# Designing a minibinder against a Cohnella nucleotidyltransferase domain

The target was a nucleotidyltransferase domain-containing protein from Cohnella.

Target sequence: MGTQVDFLVERCKAFAVILFGSAVKGQLRVDSDVDIAFLAHGQMSAYDRFMEAQRLSDLLKRDADLIDFSETSTVMQAQIVTTGKLLYDSEPSNRQKAFMVALKSYALLNEERAEIVKAFEKGPGG

Starting binder sequence: EEFEFFADFTREELQERGTKALKALQEGDATESDLLFFVFFTVAFNTGLGETFIKLAEKNKNLSEEQKDFVKNFKEVFQ

Predicted starting complex, target first:
């Protein structure tokens, strides 16, 4: 279990931790940022999350972005689910449901956009 | 300004991945990644295959405990 996982479990009460972004590609450069998402049952203010991201950055000796999965955008959730690497999962059922909800929301967003675009293309000026 | 996930998949890539996921499910060796992709594919294309997925999974007696839990969670999210 990695240092960032231990930090997030203790400090953020995370039950799941996902690495995403450039670090997942296995080519983490020495000065690359680390993008980490977590799931937790409690709420953490944006200020507290920012402060924990700074503490995590100090621990890792590089800039770390810390994202609460439940509070980020649908697009970001889908990116995390489809491209991320699961580092820790102590509640597989709750984590899977969160992933499925994210994919459902993302797909519905794209469906609505497609219908709006089609309506515009068939507008009265046709 | 990142990737447009939907625009990164060609129709052929989606069909290939969907076929692979269905085959893996029928053979009882689907990974969670296969199943999550199938969920995305089913909803993104509004295919009605979610109900078919549940029926196929419930007929397959060789599912692992993890796969059974996945199917249960899928039903809870999509009902």
């Amino acid at each position: 279990m990695g240092t960032q996982v231990d930090f997030l479990v203790e400090r953020c009460k995370a039950f799941a931790v996902i690495l995403f972004g450039s670090a997942v590609k296995g080519q983490l450069r020495v000065d690359s940022d680390v993008d980490i998402a977590f799931l937790a049952h409690g709420q953490m203010s944006a200020y507290d999350r920012f402060m924990e991201a700074q503490r995590l950055s100090d621990l890792l000796k590089r800039d770390a972005d810390l994202i609460d999965f439940s509070e980020t955008s649908t697009v970001m959730q889908a990116q995390i689910v489809t491209t991320g690497k699961l580092l820790y999962d102590s509640e597989p059922s709750n984590r899977q449901k969160a992933f499925m909800v994210a994919l459902k929301s993302y797909a519905l967003l794209n469906e609505e956009r497609a219908e709006i675009v089609k309506a515009f293309e068939k507008g009265p000026g046709g | 300004e990142e990737f447009e996930f939907f625009a990164d998949f060609t129709r052929e890539e989606l069909q290939e991945r969907g076929t692979k996921a269905l085959k893996a499910l029928q053979e009882g060796d689907a990974t969670e990644s296969d199943l999550l992709f199938f969920v995305f594919f089913t909803v993104a294309f509004n295919t009605g295959l979610g109900e078919t997925f549940i029926k196929l999974a419930e007929k397959n007696k060789n599912l692992s405990e993890e796969q059974k839990d996945f199917v249960k969670n899928f039903k809870e999210v999509f009902q």

The structures described here were computed, and every binding outcome was inferred from them rather than measured.

## Helices 2 and 4 and the N-terminus

Step 1 made two mutations in binder helix 4, E65P and F70M, and the pair was predicted to enhance affinity. Binder position 65 had no lasting contact with the target as either residue. F70 had rested against target Q96 and M100, whereas methionine only grazed them.

Nearby, binder L36 gained contact with target M100, and binder V39 with M100 and L103, while binder F40 and F78 lost target L103 and K104, respectively. A flexible side chain at 70 may have let helix 2 settle closer, but neither mutation was tested alone. The variant became the reference, the best design so far and the basis for the next step.

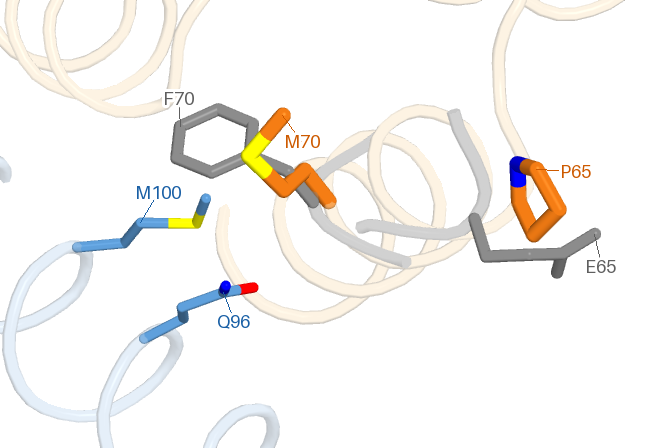
F70M and E65P with target Q96 and M100, showing old side chains in gray, new ones in orange and target residues in blue. Each close-up shows one of several predicted models, with close polar atoms joined by dashes; the text counts only contacts that most of the models share.

Step 2 introduced V39F in binder helix 2, and its computed effect on binding was favorable. Phenylalanine lay against the same target residues as valine had: M100, L103 and K104. The larger ring probably filled more of the space among these side chains, including the nonpolar stem of the lysine.

The binder also shifted. Its F40 regained target L103 and its D69 formed a hydrogen bond to target S93, while its V43 and N73 lost packing against target L108 and S93, respectively. V39F was carried forward.

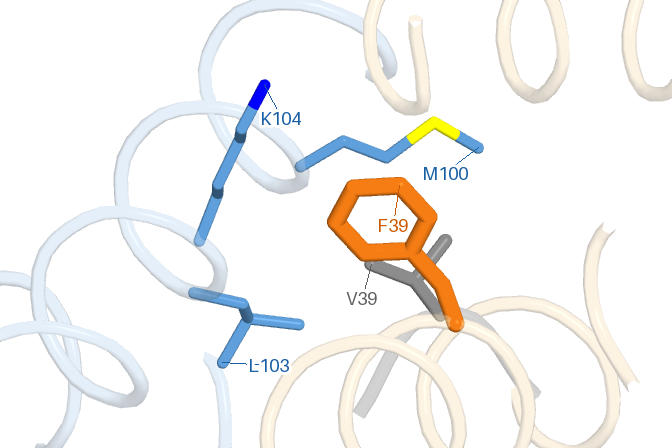
V39F with target M100, L103 and K104.

For step 3, F9E with E32K, the predicted verdict was strongly unfavorable. The variant could not be placed reliably on the target. In the reference, binder E32 formed a salt bridge with target R95 and a hydrogen bond with Q96, so lysine would have put a positive charge beside the arginine. Binder F9, in a loop, had no regular target contact, although a charge there could have disturbed the binder's own fold. Neither mutation was kept.

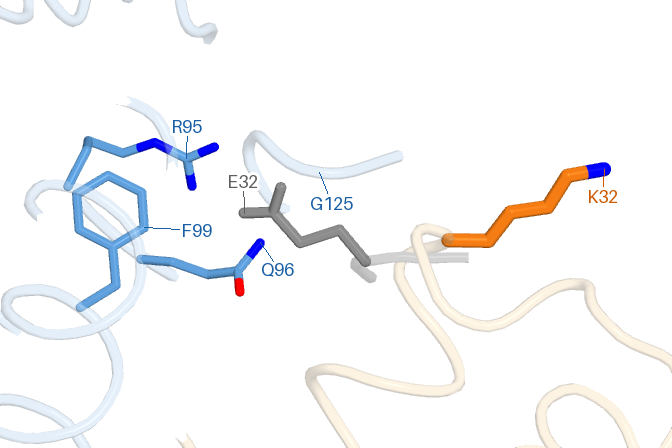
E32K overlaid on the earlier pose, with target R95, Q96 and F99.

With E1S and E4P in step 4, modelled binding came out stronger than for the reference. Both lay in the binder's N-terminal loop, where neither glutamate had engaged the target. Serine also stayed clear, and proline just brushed target Y106. The pose moved, separating binder F39 from target L103 and binder N73 from target M100. These contacts did not explain the gain, though a stiffer or less acidic loop may have helped. Both mutations entered the reference.

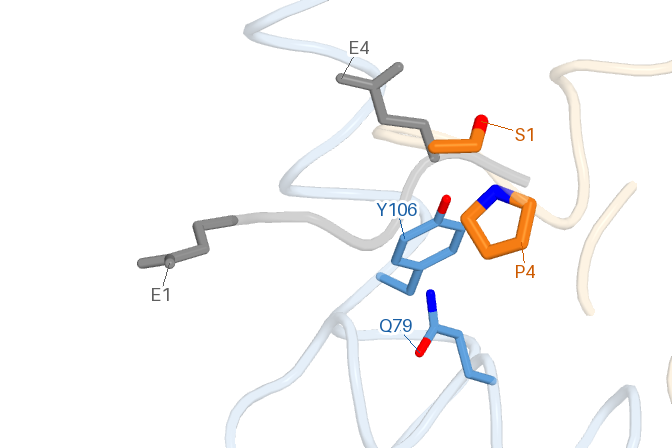
E4P and E1S with target Q79 and Y106, the old binder overlaid on the new pose.

## The two ends of helix 2

Step 5, A44Q, was predicted to be an affinity-neutral change. Alanine, late in binder helix 2, had scarcely reached target A107. Glutamine settled against it and made a hydrogen bond to target N110. A hydrogen bond at the rim of an interface often just replaces one to water, which may be why this one added nothing evident. The reference stayed as it was.

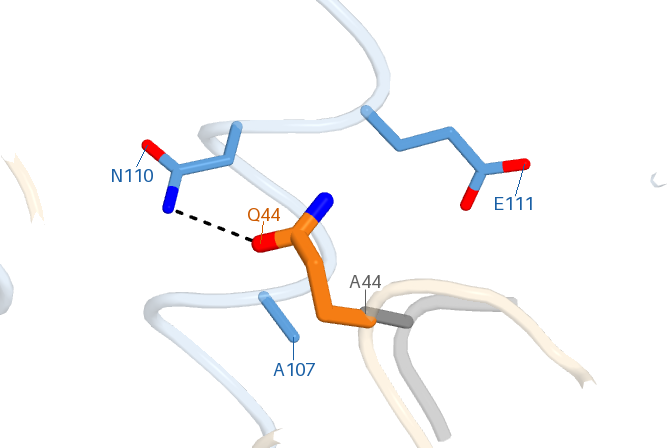
A44Q with target A107, N110 and E111.

Step 6 combined E32Y and L36V, with a very unfavorable effect on predicted binding. No dependable arrangement of the complex emerged. Tyrosine could not reproduce the salt bridge from binder E32 to target R95. Valine, shorter than leucine and less suited to a helix, may also have fallen short of target F99, M100 and L103, which binder L36 had covered. Either loss could have been responsible, and both mutations were discarded.

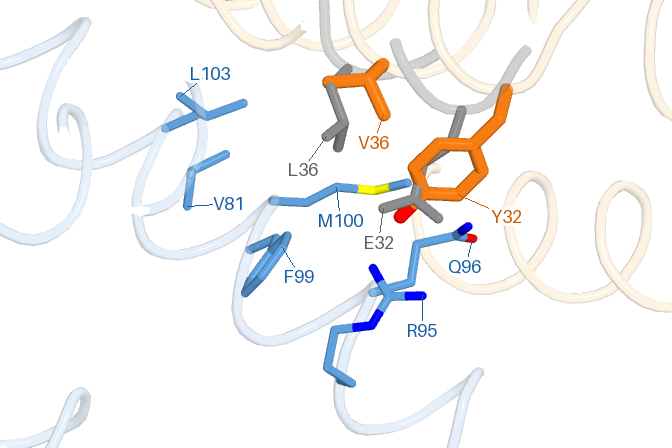
E32Y and L36V overlaid on the earlier pose, with target R95, Q96, F99, M100 and L103.

For step 7, which paired E2N with A44Q, the computed verdict was neutral. Binder position 2 gave up its faint contact with target N110 and R113, while binder Q44 again met target A107 and hydrogen-bonded to N110. Binder F5 picked up target A78 and Y106, and binder F39 recovered target L103. As in step 5, added contacts brought no clear advantage, and the reference was retained.

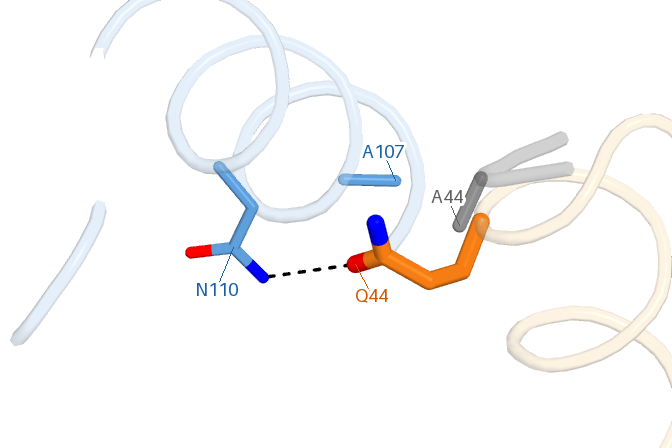
A44Q with target A107 and N110.

## Helix 4 and the N-terminal loop

With N73F in step 8, predicted binding came out far weaker than for the reference. In binder helix 4, N73 had nestled against target S93 and K97 and hydrogen-bonded to Q96. With phenylalanine there, the binder's position on the target became uncertain. The ring could not form that hydrogen bond and was probably too bulky for this polar site. Because the mutation came alone, the loss could be assigned to position 73, and asparagine was kept.

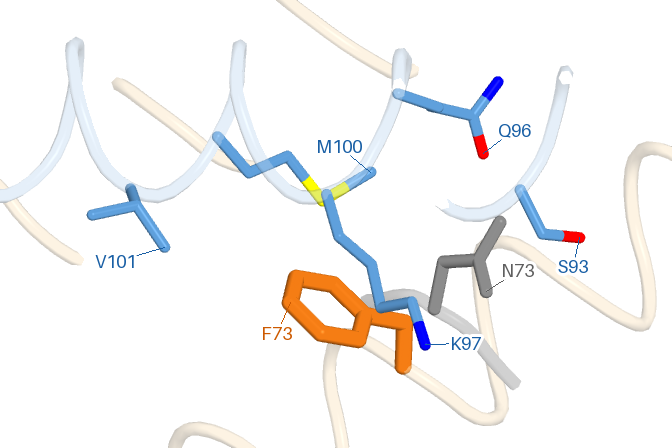
N73F overlaid on the earlier pose, with target S93, Q96 and K97.

In step 9, the variant carrying F5N and A7L was modelled as affinity-neutral. In the binder's loop, F5 had leaned on target T82, and asparagine met T83 instead. Binder A7 had been out of contact, but leucine reached target A78, T82 and Y106. Binder F6 also gained target T82 and L103, and binder N73 regained target M100. The loop seemed to have traded one set of contacts for another of similar value, and the pair was not adopted.

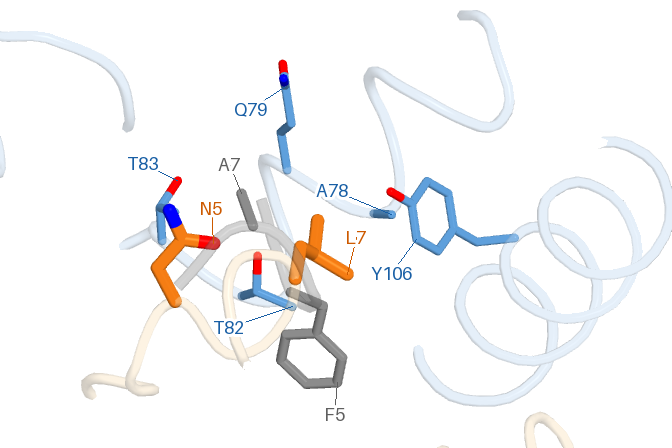
F5N and A7L with target A78, T82, T83 and Y106, the old binder overlaid on the new pose.

Step 10 joined E2N to A7L and had no appreciable effect on predicted binding. Binder position 2 again lost its glancing contact with target N110 and R113. This time binder L7 found no stable partner, which suggested that its contacts in step 9 had depended on the rest of the loop. The reference was unchanged.

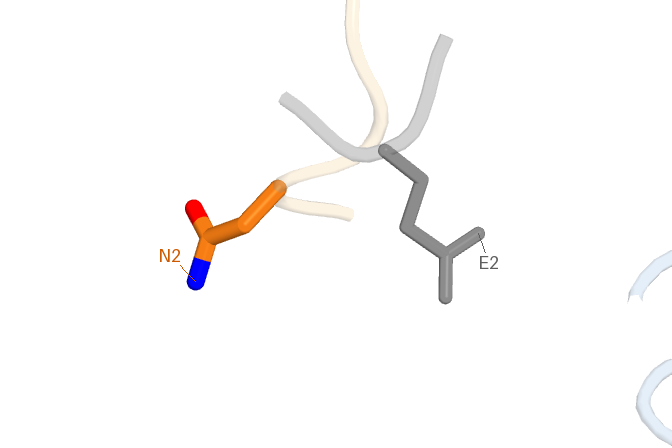
E2N with the old binder overlaid on the new pose and no target residue near enough to draw.

For step 11, D69E in binder helix 4, the modelled verdict was neutral. Glutamate preserved aspartate's hydrogen bond to target S93 and added some packing against it, while binder L36 lost target M100. Either carboxylate apparently served as an acceptor for the serine, despite the difference in length. D69 remained in the reference.

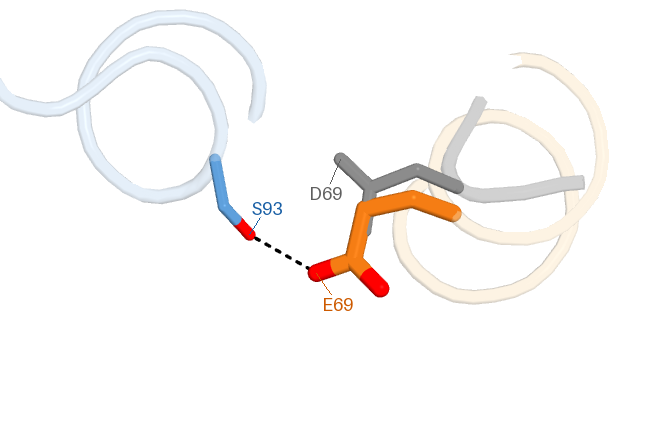
D69E with target S93.

## The hydrophobic core and its surroundings

With L35F in step 12, computed binding came out about equal to the reference. In binder helix 2, leucine had lain against target Q96 and M100, and phenylalanine held neither contact. Binder E32 also lost its packing against Q96. In exchange, binder M70 met target Q96, binder F39 met L103 and binder F5 met Y106. These gains may have offset the losses, and the mutation was not kept.

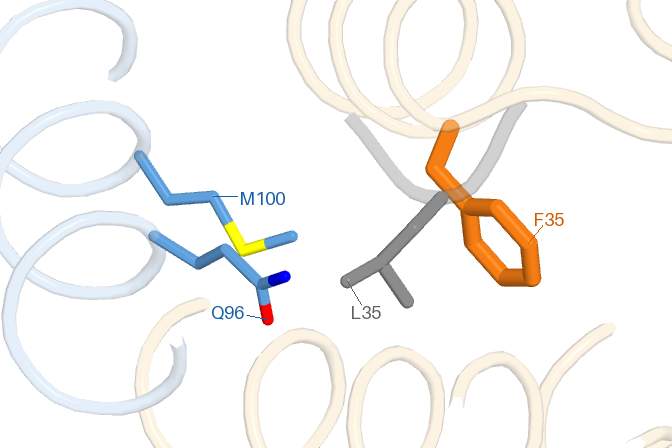
L35F with target Q96 and M100.

Step 13 brought L35E together with L36Y, and the variant was predicted to reduce affinity sharply. It yielded no trustworthy model of the complex. Between them, the two binder leucines had covered target Q96, F99, M100 and L103. Glutamate would have brought a charge to this largely nonpolar patch, and tyrosine may have crowded it. Step 12 had suggested that the contacts of L35 were dispensable, but it had not tested a charge there, so either mutation could have done the damage. Both leucines stayed.

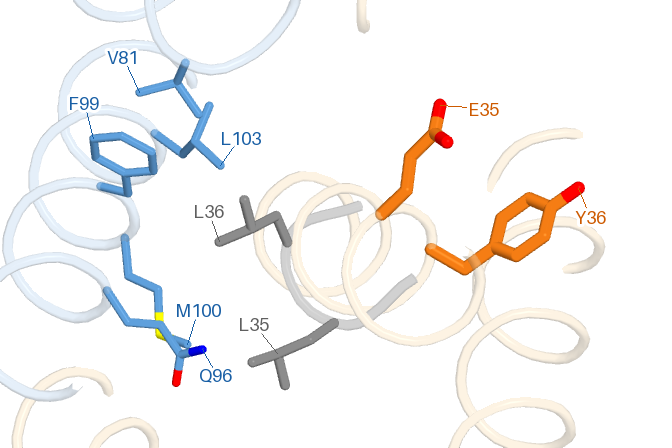
L36Y and L35E overlaid on the earlier pose, with target Q96, F99, M100 and L103.

Step 14 made two loop mutations, F5N and A30L, and their predicted effect was favorable. Binder position 5 lost its contact with target T82, and position 30 had no lasting contact before or after. As the pose shifted, binder F74 came against target M100 and binder V43 left target K104. The contacts offered no clear reason for the gain. F5N had been part of a neutral pair in step 9, but that did not isolate A30L as the cause. This variant became the reference.

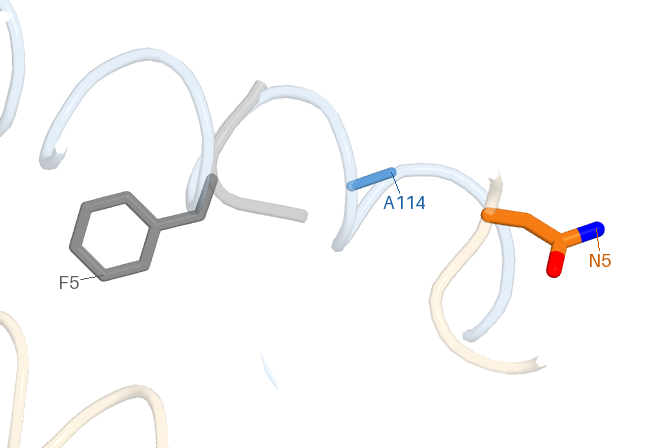
F5N with target A114, the old binder overlaid on the new pose.

For step 15, E2N with G48S, the computed verdict was neutral. Binder position 2, previously free of the target, now skimmed its T83, while position 48 in binder helix 3 stayed out of contact. The binder moved so that its V43 exchanged target A107 for K104 and its N73 lost packing against target S93. Both mutated sites appeared peripheral, and neither change was adopted.

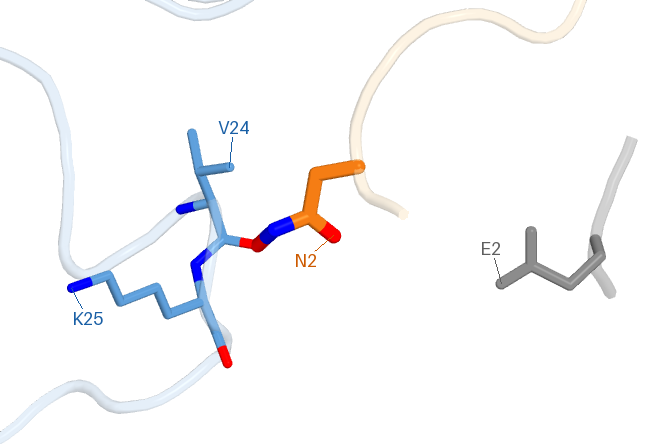
E2N with target V24 and K25, the old binder overlaid on the new pose.

With F37M and F74L in step 16, predicted binding came out far weaker than for the reference. Binder position 37 made no sustained target contact as either residue, and leucine at 74 still met target M100, as phenylalanine had. The pose changed, breaking the hydrogen bond from binder D69 to target S93, although binder F6, V43 and N73 gained target Y106, K104 and M100, respectively.

The contacts alone did not account for so large a loss. One or both rings may have braced helices 2 and 4 from within the binder. The pair was rejected.

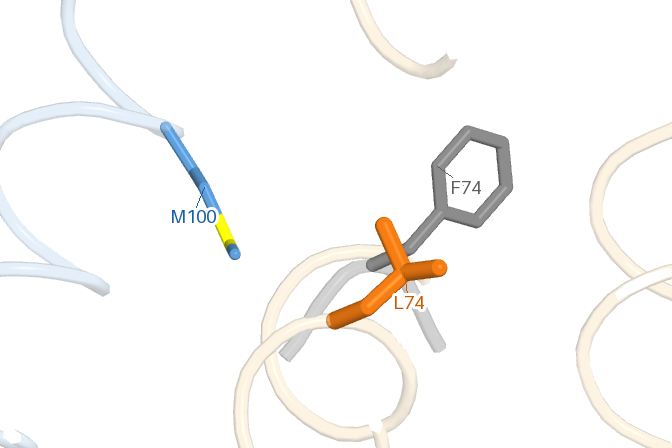
F74L with target M100.

## The interface as a whole

The best design was the reference from step 14, carrying E1S, E4P, F5N, A30L, V39F, E65P and F70M. It was predicted to bind far better than the starting design, and its interface was modelled with confidence.

Final binder sequence: SEFPNFADFTREELQERGTKALKALQEGDLTESDLLFFFFFTVAFNTGLGETFIKLAEKNKNLSPEQKDMVKNFKEVFQ

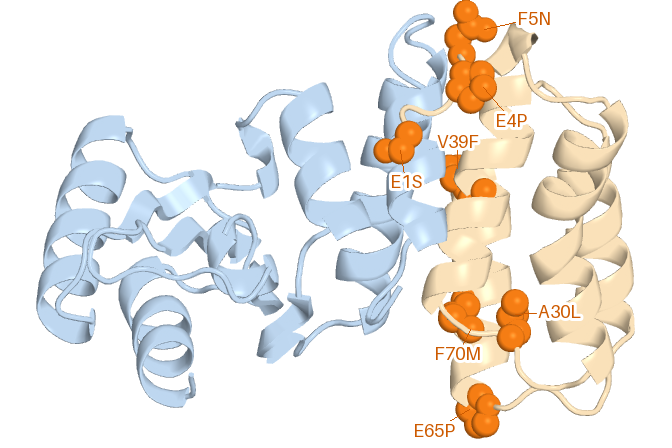
The final complex, with the target in pale blue, the binder in pale orange and side chains that differ from the start as orange spheres.

The predictions favored a hydrophobic binder face along the target's helical stretch from F99 to A107. Binder L35, L36, F39, F74 and V77 gathered around target M100, while binder F40 and V43 extended the face toward target A107. At binder position 39, an aromatic ring did better than valine.

Beside this face, they favored matched polar side chains. Binder E32 and E76 formed salt bridges with target R95 and K97, respectively, although E76 was never varied. The small amide of binder N73 hydrogen-bonded to target S93 and Q96, and either acidic residue at binder position 69 could reach S93.

The changes to avoid were a bulky ring at binder position 73 and, on the evidence of paired mutations only, replacing E32 or L36, putting a charge at 35, or removing the rings at 37 and 74. Extra contacts at the rim brought no predicted benefit, whereas some loop mutations with little or no target contact did. Overall, the predictions favored a well-filled patch around target M100, with its polar neighbors kept paired.